# A minibinder interface with Immunity protein 26

Sequence of the target, Immunity protein 26: MIDPADIRIGNYVWYYDYNMIEQAFQVEGIYNGYLYNTSLPQSKITLQKANPCILDLDLLRSFGFLAGDPAYQEDPDMYSLKYNRISSVHVKYSNHIFQPHTDSPIGLVPYGLPLVHVHQLQNWYHALTRDELEALY

Sequence of the starting binder: GEEEEELMRAQSAVAIRIANELIADPNVTLDEGKAELERRALEAFRRLPVGPYDPALARKVAKKSVFFLGMSWHHQR

Predicted starting complex, target first:
Amino acid sequence: MIDPADIRIGNYVWYYDYNMIEQAFQVEGIYNGYLYNTSLPQSKITLQKANPCILDLDLLRSFGFLAGDPAYQEDPDMYSLKYNRISSVHVKYSNHIFQPHTDSPIGLVPYGLPLVHVHQLQNWYHALTRDELEALY
Amino acid sequence: GEEEEELMRAQSAVAIRIANELIADPNVTLDEGKAELERRALEAFRRLPVGPYDPALARKVAKKSVFFLGMSWHHQR
């Protein structure tokens, strides 16, 4: 179950379809306890029945994060995404934990709570950059 | 509009069916599944009886479907 306060338009979630197969769903509308996406066969789902998508490294890479940037001490576990000409966001993947990091005088340091779900990554990125994460293919 | 949304729903329904078949096949890797989903979906979209064929829309729906396949792959396998 996802906390209603944490869900935003654009977020990815899972839901069980009427065949009990868990499907991906991208939120395009939120109203009165329902999530909407009119481009999908099941265009309306109950928010309470939506499940969070578990974040994994393949998904992080699918959003464009790349590891091993020489500018950040060549840490093979530090994943970065450039969002404008001079700025990047950073997430370290270690021990199955995705930990946001921020720049400091002594290098990248942990900042904020670990990210567990895809919608948390999306909301974290939006809060820092005011942009939406875009999937890469 | 409403015609575009109806077309996208039909396309998405076909893509979901193909994705579920690929997820269920133990001999398919994720990379193979993504490529095969895109290929089969684009072919199937040309034959849909809903609205005129729109190549840009078809590519958009196919790419999104491939991303959704990746989101479901490890969870369902």

All structures and binding effects described here were inferred by computation, and none was observed experimentally.

## Contacts near the target's Glu22, Ser39 and Asp58

For methionine in place of the binder's Gln76, the predicted outcome was essentially unchanged affinity. The glutamine, at the end of helix 3, had formed a hydrogen bond to the backbone of the target's Glu22, whereas methionine rested against that residue. Either contact seemed adequate, and the starting design remained the template, the best design so far on which each new variant was built.

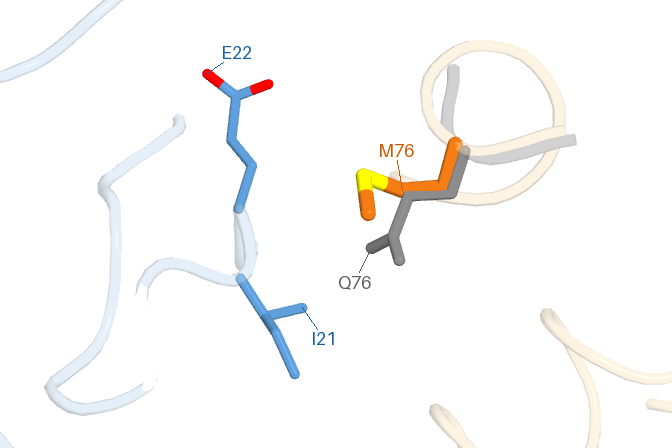
Methionine in place of Gln76 beside the target's Ile21 and Glu22, with the old side chain gray, the new one orange and target residues blue. These views use one predicted model apiece and draw its polar contacts as dashes; some don't hold up in repeat predictions, and the text doesn't count them.

The expected effect of valine in place of Ser12, on binder helix 1, was much weaker binding. Contact with the target's Pro41 replaced a hydrogen bond to the backbone of its Ser39, and the binder's Glu5 lost a hydrogen bond to the target's Thr38. The branched side chain may have disturbed how the helix sat against this loop.

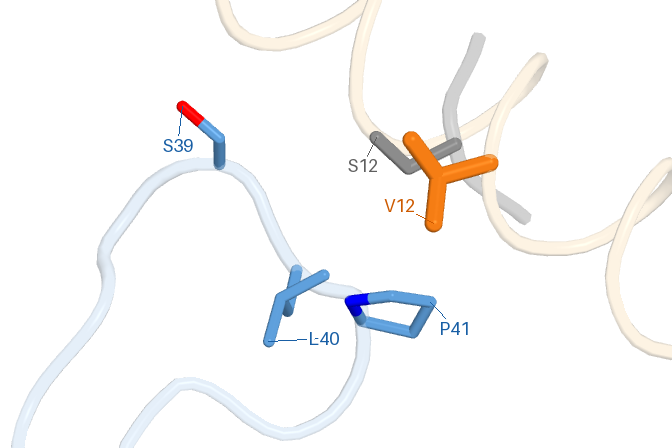
Valine in place of Ser12, with the target's Ser39, Leu40 and Pro41.

Valine in place of Leu30, on binder helix 2, appeared detrimental to predicted binding. Leucine had only grazed the target's Asp58, and valine made no consistent contact with the target. So small a difference did not readily explain the loss.

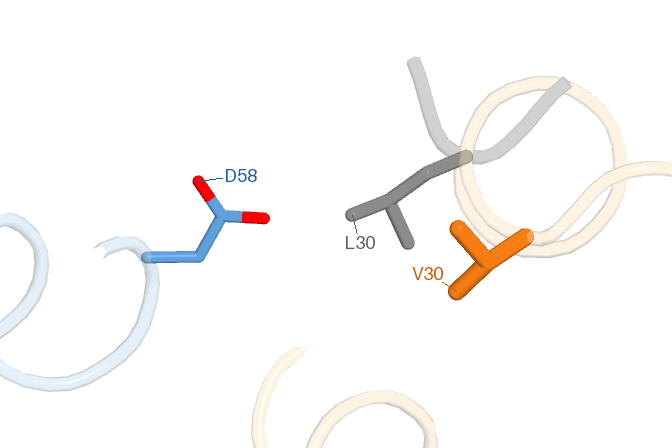
Valine in place of Leu30, with the target's Asp58.

With alanine in place of the binder's Ser12, computed affinity stayed about the same, and the template was kept. Like valine, alanine exchanged the hydrogen bond to the target's Ser39 for contact with its Pro41. That bond therefore seemed dispensable, pointing to size or branching as valine's problem.

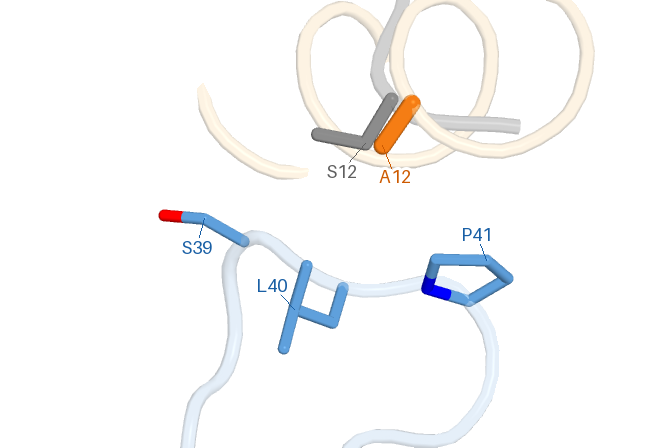
Alanine in place of Ser12, with the target's Ser39, Leu40 and Pro41.

## The target's Tyr12 patch and Thr38–Pro41 loop

The modelled effect of methionine in place of Phe67, on binder helix 3, was that binding became far weaker. The phenyl ring had lain against the target's Tyr12, Ser62, Phe63, Ala135 and Tyr137, of which methionine retained Tyr12, Phe63 and Ala135. A slender, flexible chain probably covered this largely nonpolar patch less well than a broad, rigid ring.

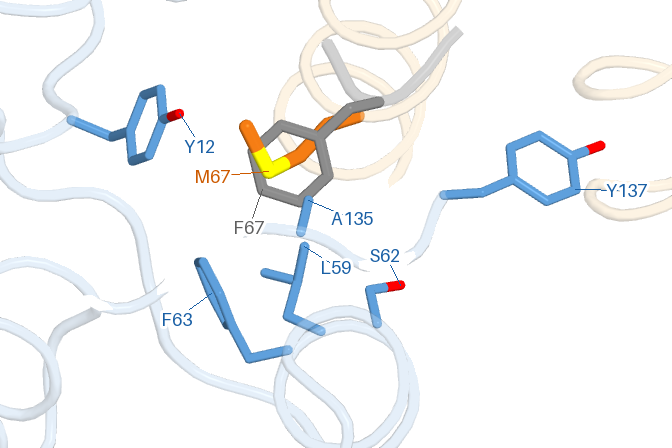
Methionine in place of Phe67, with the target's Tyr12, Ser62, Phe63, Ala135 and Tyr137.

Arginine in place of Met8, on binder helix 1, appeared harmful to modelled binding. Methionine had leaned on the target's Ser39, and arginine formed a hydrogen bond to it instead. The new bond may not have repaid the lost packing and the cost of drawing a charged group out of water.

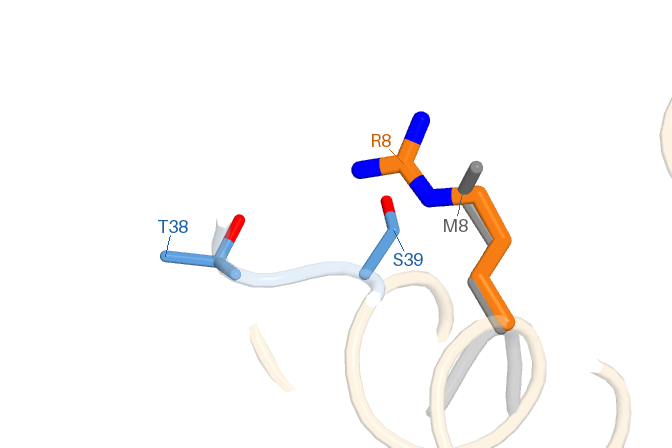
Arginine in place of Met8, with the target's Thr38 and Ser39.

For tyrosine in place of the binder's neighbouring Arg9, the prediction was a large loss of affinity. Arginine had stretched along the target's Thr38, Ser39 and Leu40 and donated a hydrogen bond to the Thr38 backbone. The variant could not be positioned reliably on the target, so a poor fit of the stiff ring remained a conjecture.

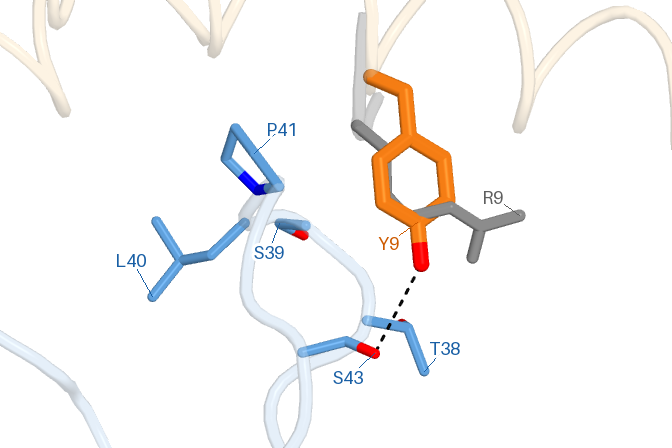
Tyrosine in place of Arg9, with the target's Thr38 to Pro41 and Ser43.

Glutamate in place of the binder's Arg9 was expected to weaken binding. It touched only the target's Pro41, giving up all of arginine's contacts. Shorter and negatively charged, it presumably could neither span the loop nor donate the hydrogen bond.

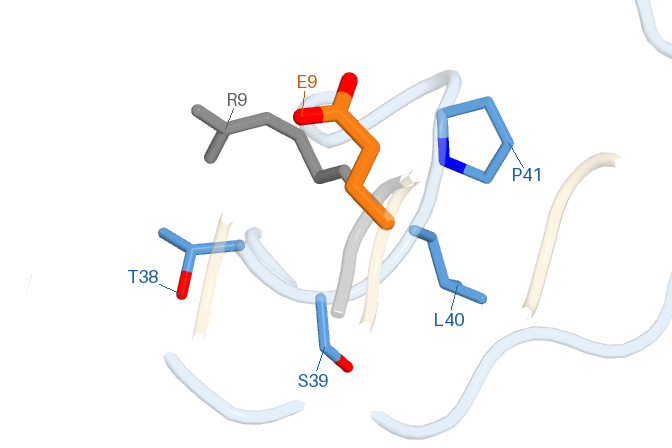
Glutamate in place of Arg9, with the target's Thr38 to Pro41.

Lysine in place of the binder's Arg9 appeared inconsequential for predicted binding and was not adopted. It lay along the target's Thr38 and Ser39 without the backbone hydrogen bond or the Leu40 contact. Together, the mutations at this position suggested that a long, flexible, positive side chain mattered more than that particular bond.

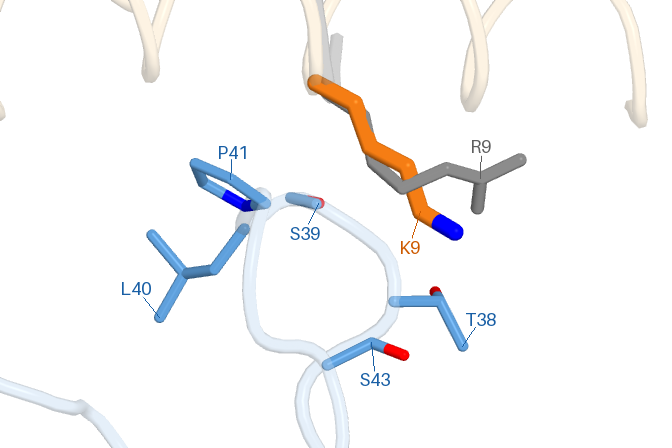
Lysine in place of Arg9, with the target's Thr38 to Pro41 and Ser43.

For tyrosine in place of the binder's Phe67, the computed outcome was a steep fall in affinity. Phenylalanine had nestled against the target's Tyr12 and Phe63, but no dependable bound arrangement emerged for the variant. Since the two side chains differ only by a hydroxyl, the patch may have lacked room or a polar partner for that group.

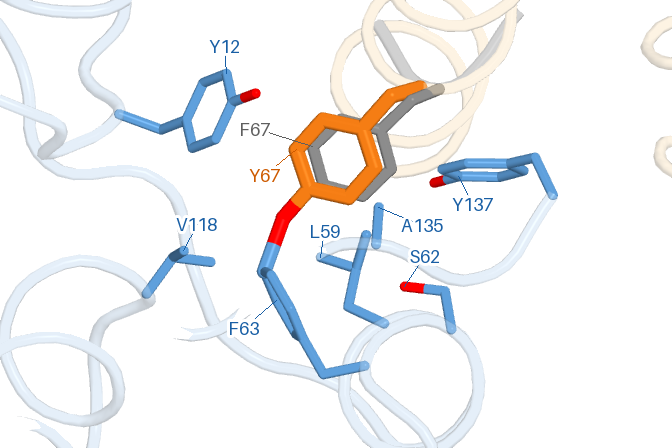
Tyrosine in place of Phe67, with target residues including Tyr12, Leu59, Phe63 and Val118.

## Contacts along binder helices 1 and 2

The predicted effect of lysine in place of Ile16, on binder helix 1, was weaker binding. Isoleucine had rested on the target's Pro41, whereas lysine formed a salt bridge with its Asp17 and touched its Gln23. The binder's Phe68 also gained contact with the target's Leu40. These additions apparently did not make up for the nonpolar contact with the proline ring.

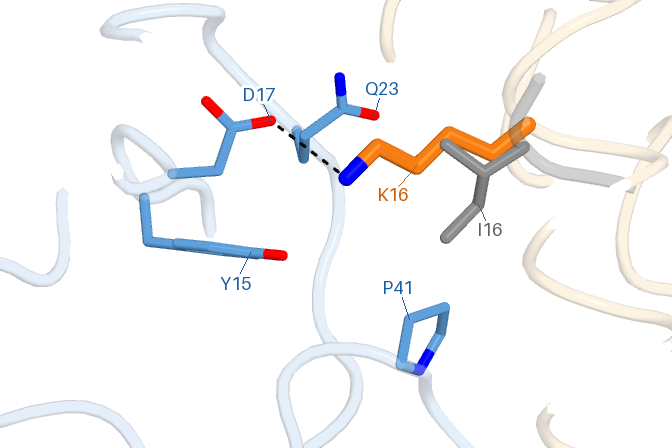
Lysine in place of Ile16, with the target's Tyr15, Asp17, Gln23 and Pro41.

Asparagine in place of the binder's Met8 appeared unfavourable for computed binding. It kept methionine's contact with the target's Ser39 and added a hydrogen bond to it. As with arginine, a polar bond brought no advantage, suggesting that this position favoured nonpolar character, although asparagine's low helix propensity may also have contributed.

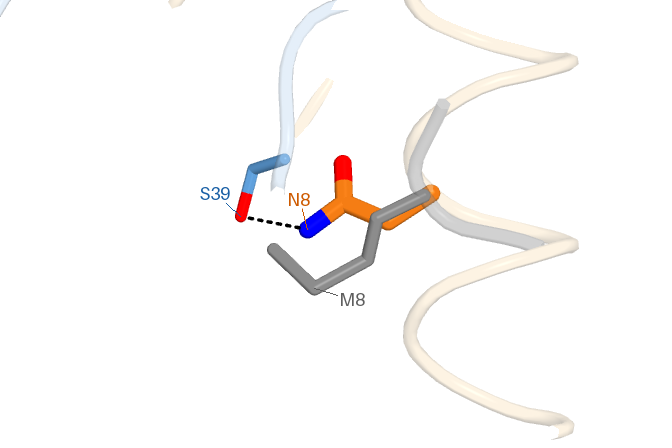
Asparagine in place of Met8, with the target's Ser39.

With asparagine in place of the binder's Leu30, predicted affinity dropped sharply. The variant had no trustworthy placement on the target, and leucine's marginal contact with the target's Asp58 offered little explanation. Given the loss with valine as well, leucine may have helped to hold the binder's own helices together.

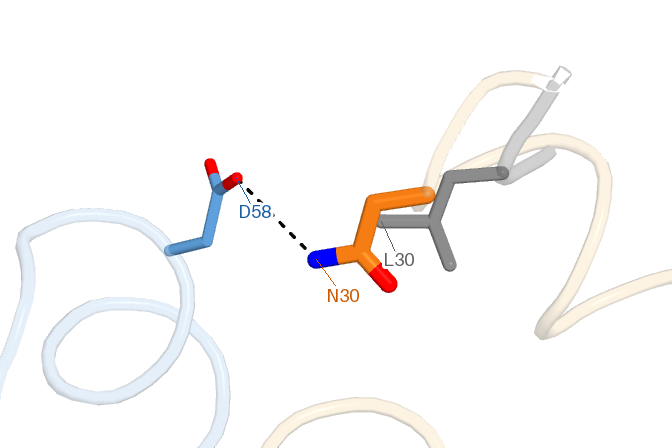
Asparagine in place of Leu30, with the target's Asp58.

## The surface around the target's Asp58 and Leu59

The expected effect of leucine in place of Met71, on binder helix 3, was stronger binding. Leucine kept methionine's contacts with the target's Tyr12, Cys53 and Leu59 and added Ala24, perhaps because its branched tip filled this hydrophobic site more snugly. Elsewhere, the binder's Lys34 gained a salt bridge with the target's Asp58, and the binder's Phe68 and His75 reached the target's Leu40 and Ile54, respectively, although His75 lost its hydrogen bond to the target's Glu22. This variant replaced the starting design as the template.

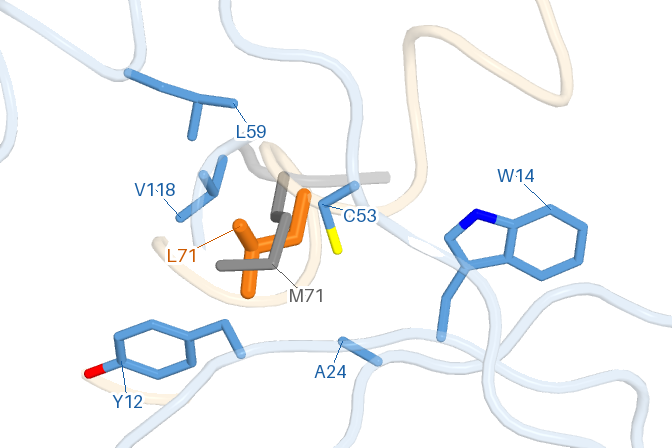
Leucine in place of Met71, with the target's Tyr12, Trp14, Ala24, Cys53 and Leu59.

Leucine in place of Lys34, on binder helix 2, appeared severely detrimental to predicted binding. An uncharged side chain could not keep the salt bridge with the target's Asp58, and it may have been poorly suited to lie near that acid. The variant's bound geometry was too uncertain to establish the cause, and lysine was retained.

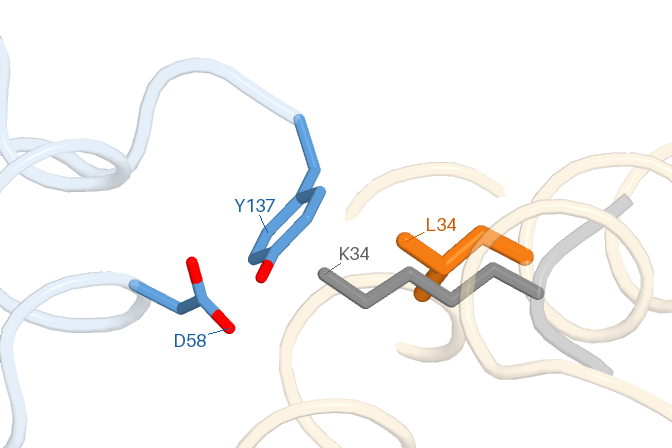
Leucine in place of Lys34, with the target's Asp58 and Tyr137.

For asparagine in place of His74, on binder helix 3, the predicted outcome was a gain of affinity. In the template, histidine had only brushed the target's Asp56, whereas asparagine formed hydrogen bonds to both Asp56 and Asp58, its compact amide seemingly well placed to donate to these acids. The binder's Lys64 gained a salt bridge with the target's Glu28, the Leu71 backbone gained a hydrogen bond to the target's Trp14, and His75 recovered its bond to the target's Glu22.

In exchange, the binder's Lys64 and Phe67 lost contact with the target's Tyr137 and Leu59, respectively. The salt bridge from the binder's Lys34 also disappeared, suggesting that its loss alone had not accounted for the result with leucine there. The mutation was carried forward.

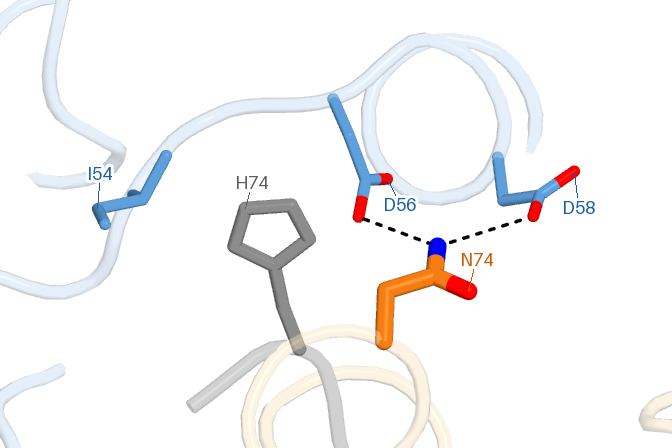
Asparagine in place of His74, with the target's Ile54, Asp56 and Asp58.

## The interface as a whole

The best design combined leucine in place of Met71 with asparagine in place of His74. It was predicted to bind far better than the starting design, and its interface was modelled with confidence.

Sequence of the final binder: GEEEEELMRAQSAVAIRIANELIADPNVTLDEGKAELERRALEAFRRLPVGPYDPALARKVAKKSVFFLGLSWNHQR

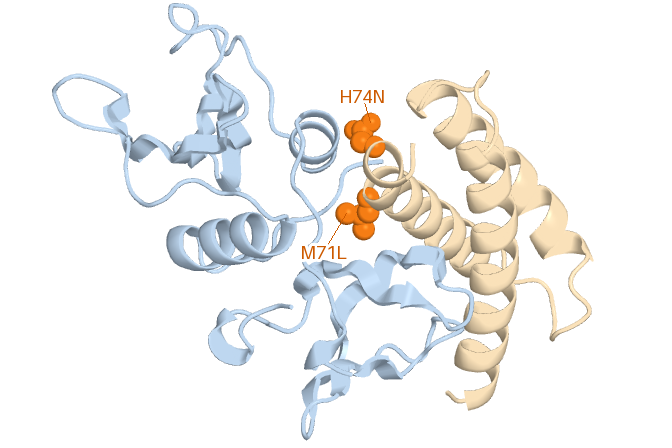
The final complex, with the target pale blue, the binder pale orange and the binder's changed side chains, Leu71 and Asn74, as orange spheres.

On binder helix 3, the predictions favoured a hydrophobic centre bordered by polar contacts. Phenylalanine at position 67 and leucine at 71 joined the untested Phe68 around the target's Tyr12, while asparagine at 74 supplied hydrogen bonds to the target's Asp56 and Asp58. On helix 1, facing the target's Thr38–Pro41 loop, they favoured nonpolar methionine at 8 and isoleucine at 16, a long positive side chain at 9, and a small one at 12. On helix 2, they favoured keeping Leu30 and Lys34, for reasons the contacts did not fully reveal.

The predictions argued against methionine or tyrosine at binder position 67, valine at 12, and an acidic or aromatic residue at 9. They also disfavoured polar replacements at 8 and 16, even when these offered a new hydrogen bond or salt bridge.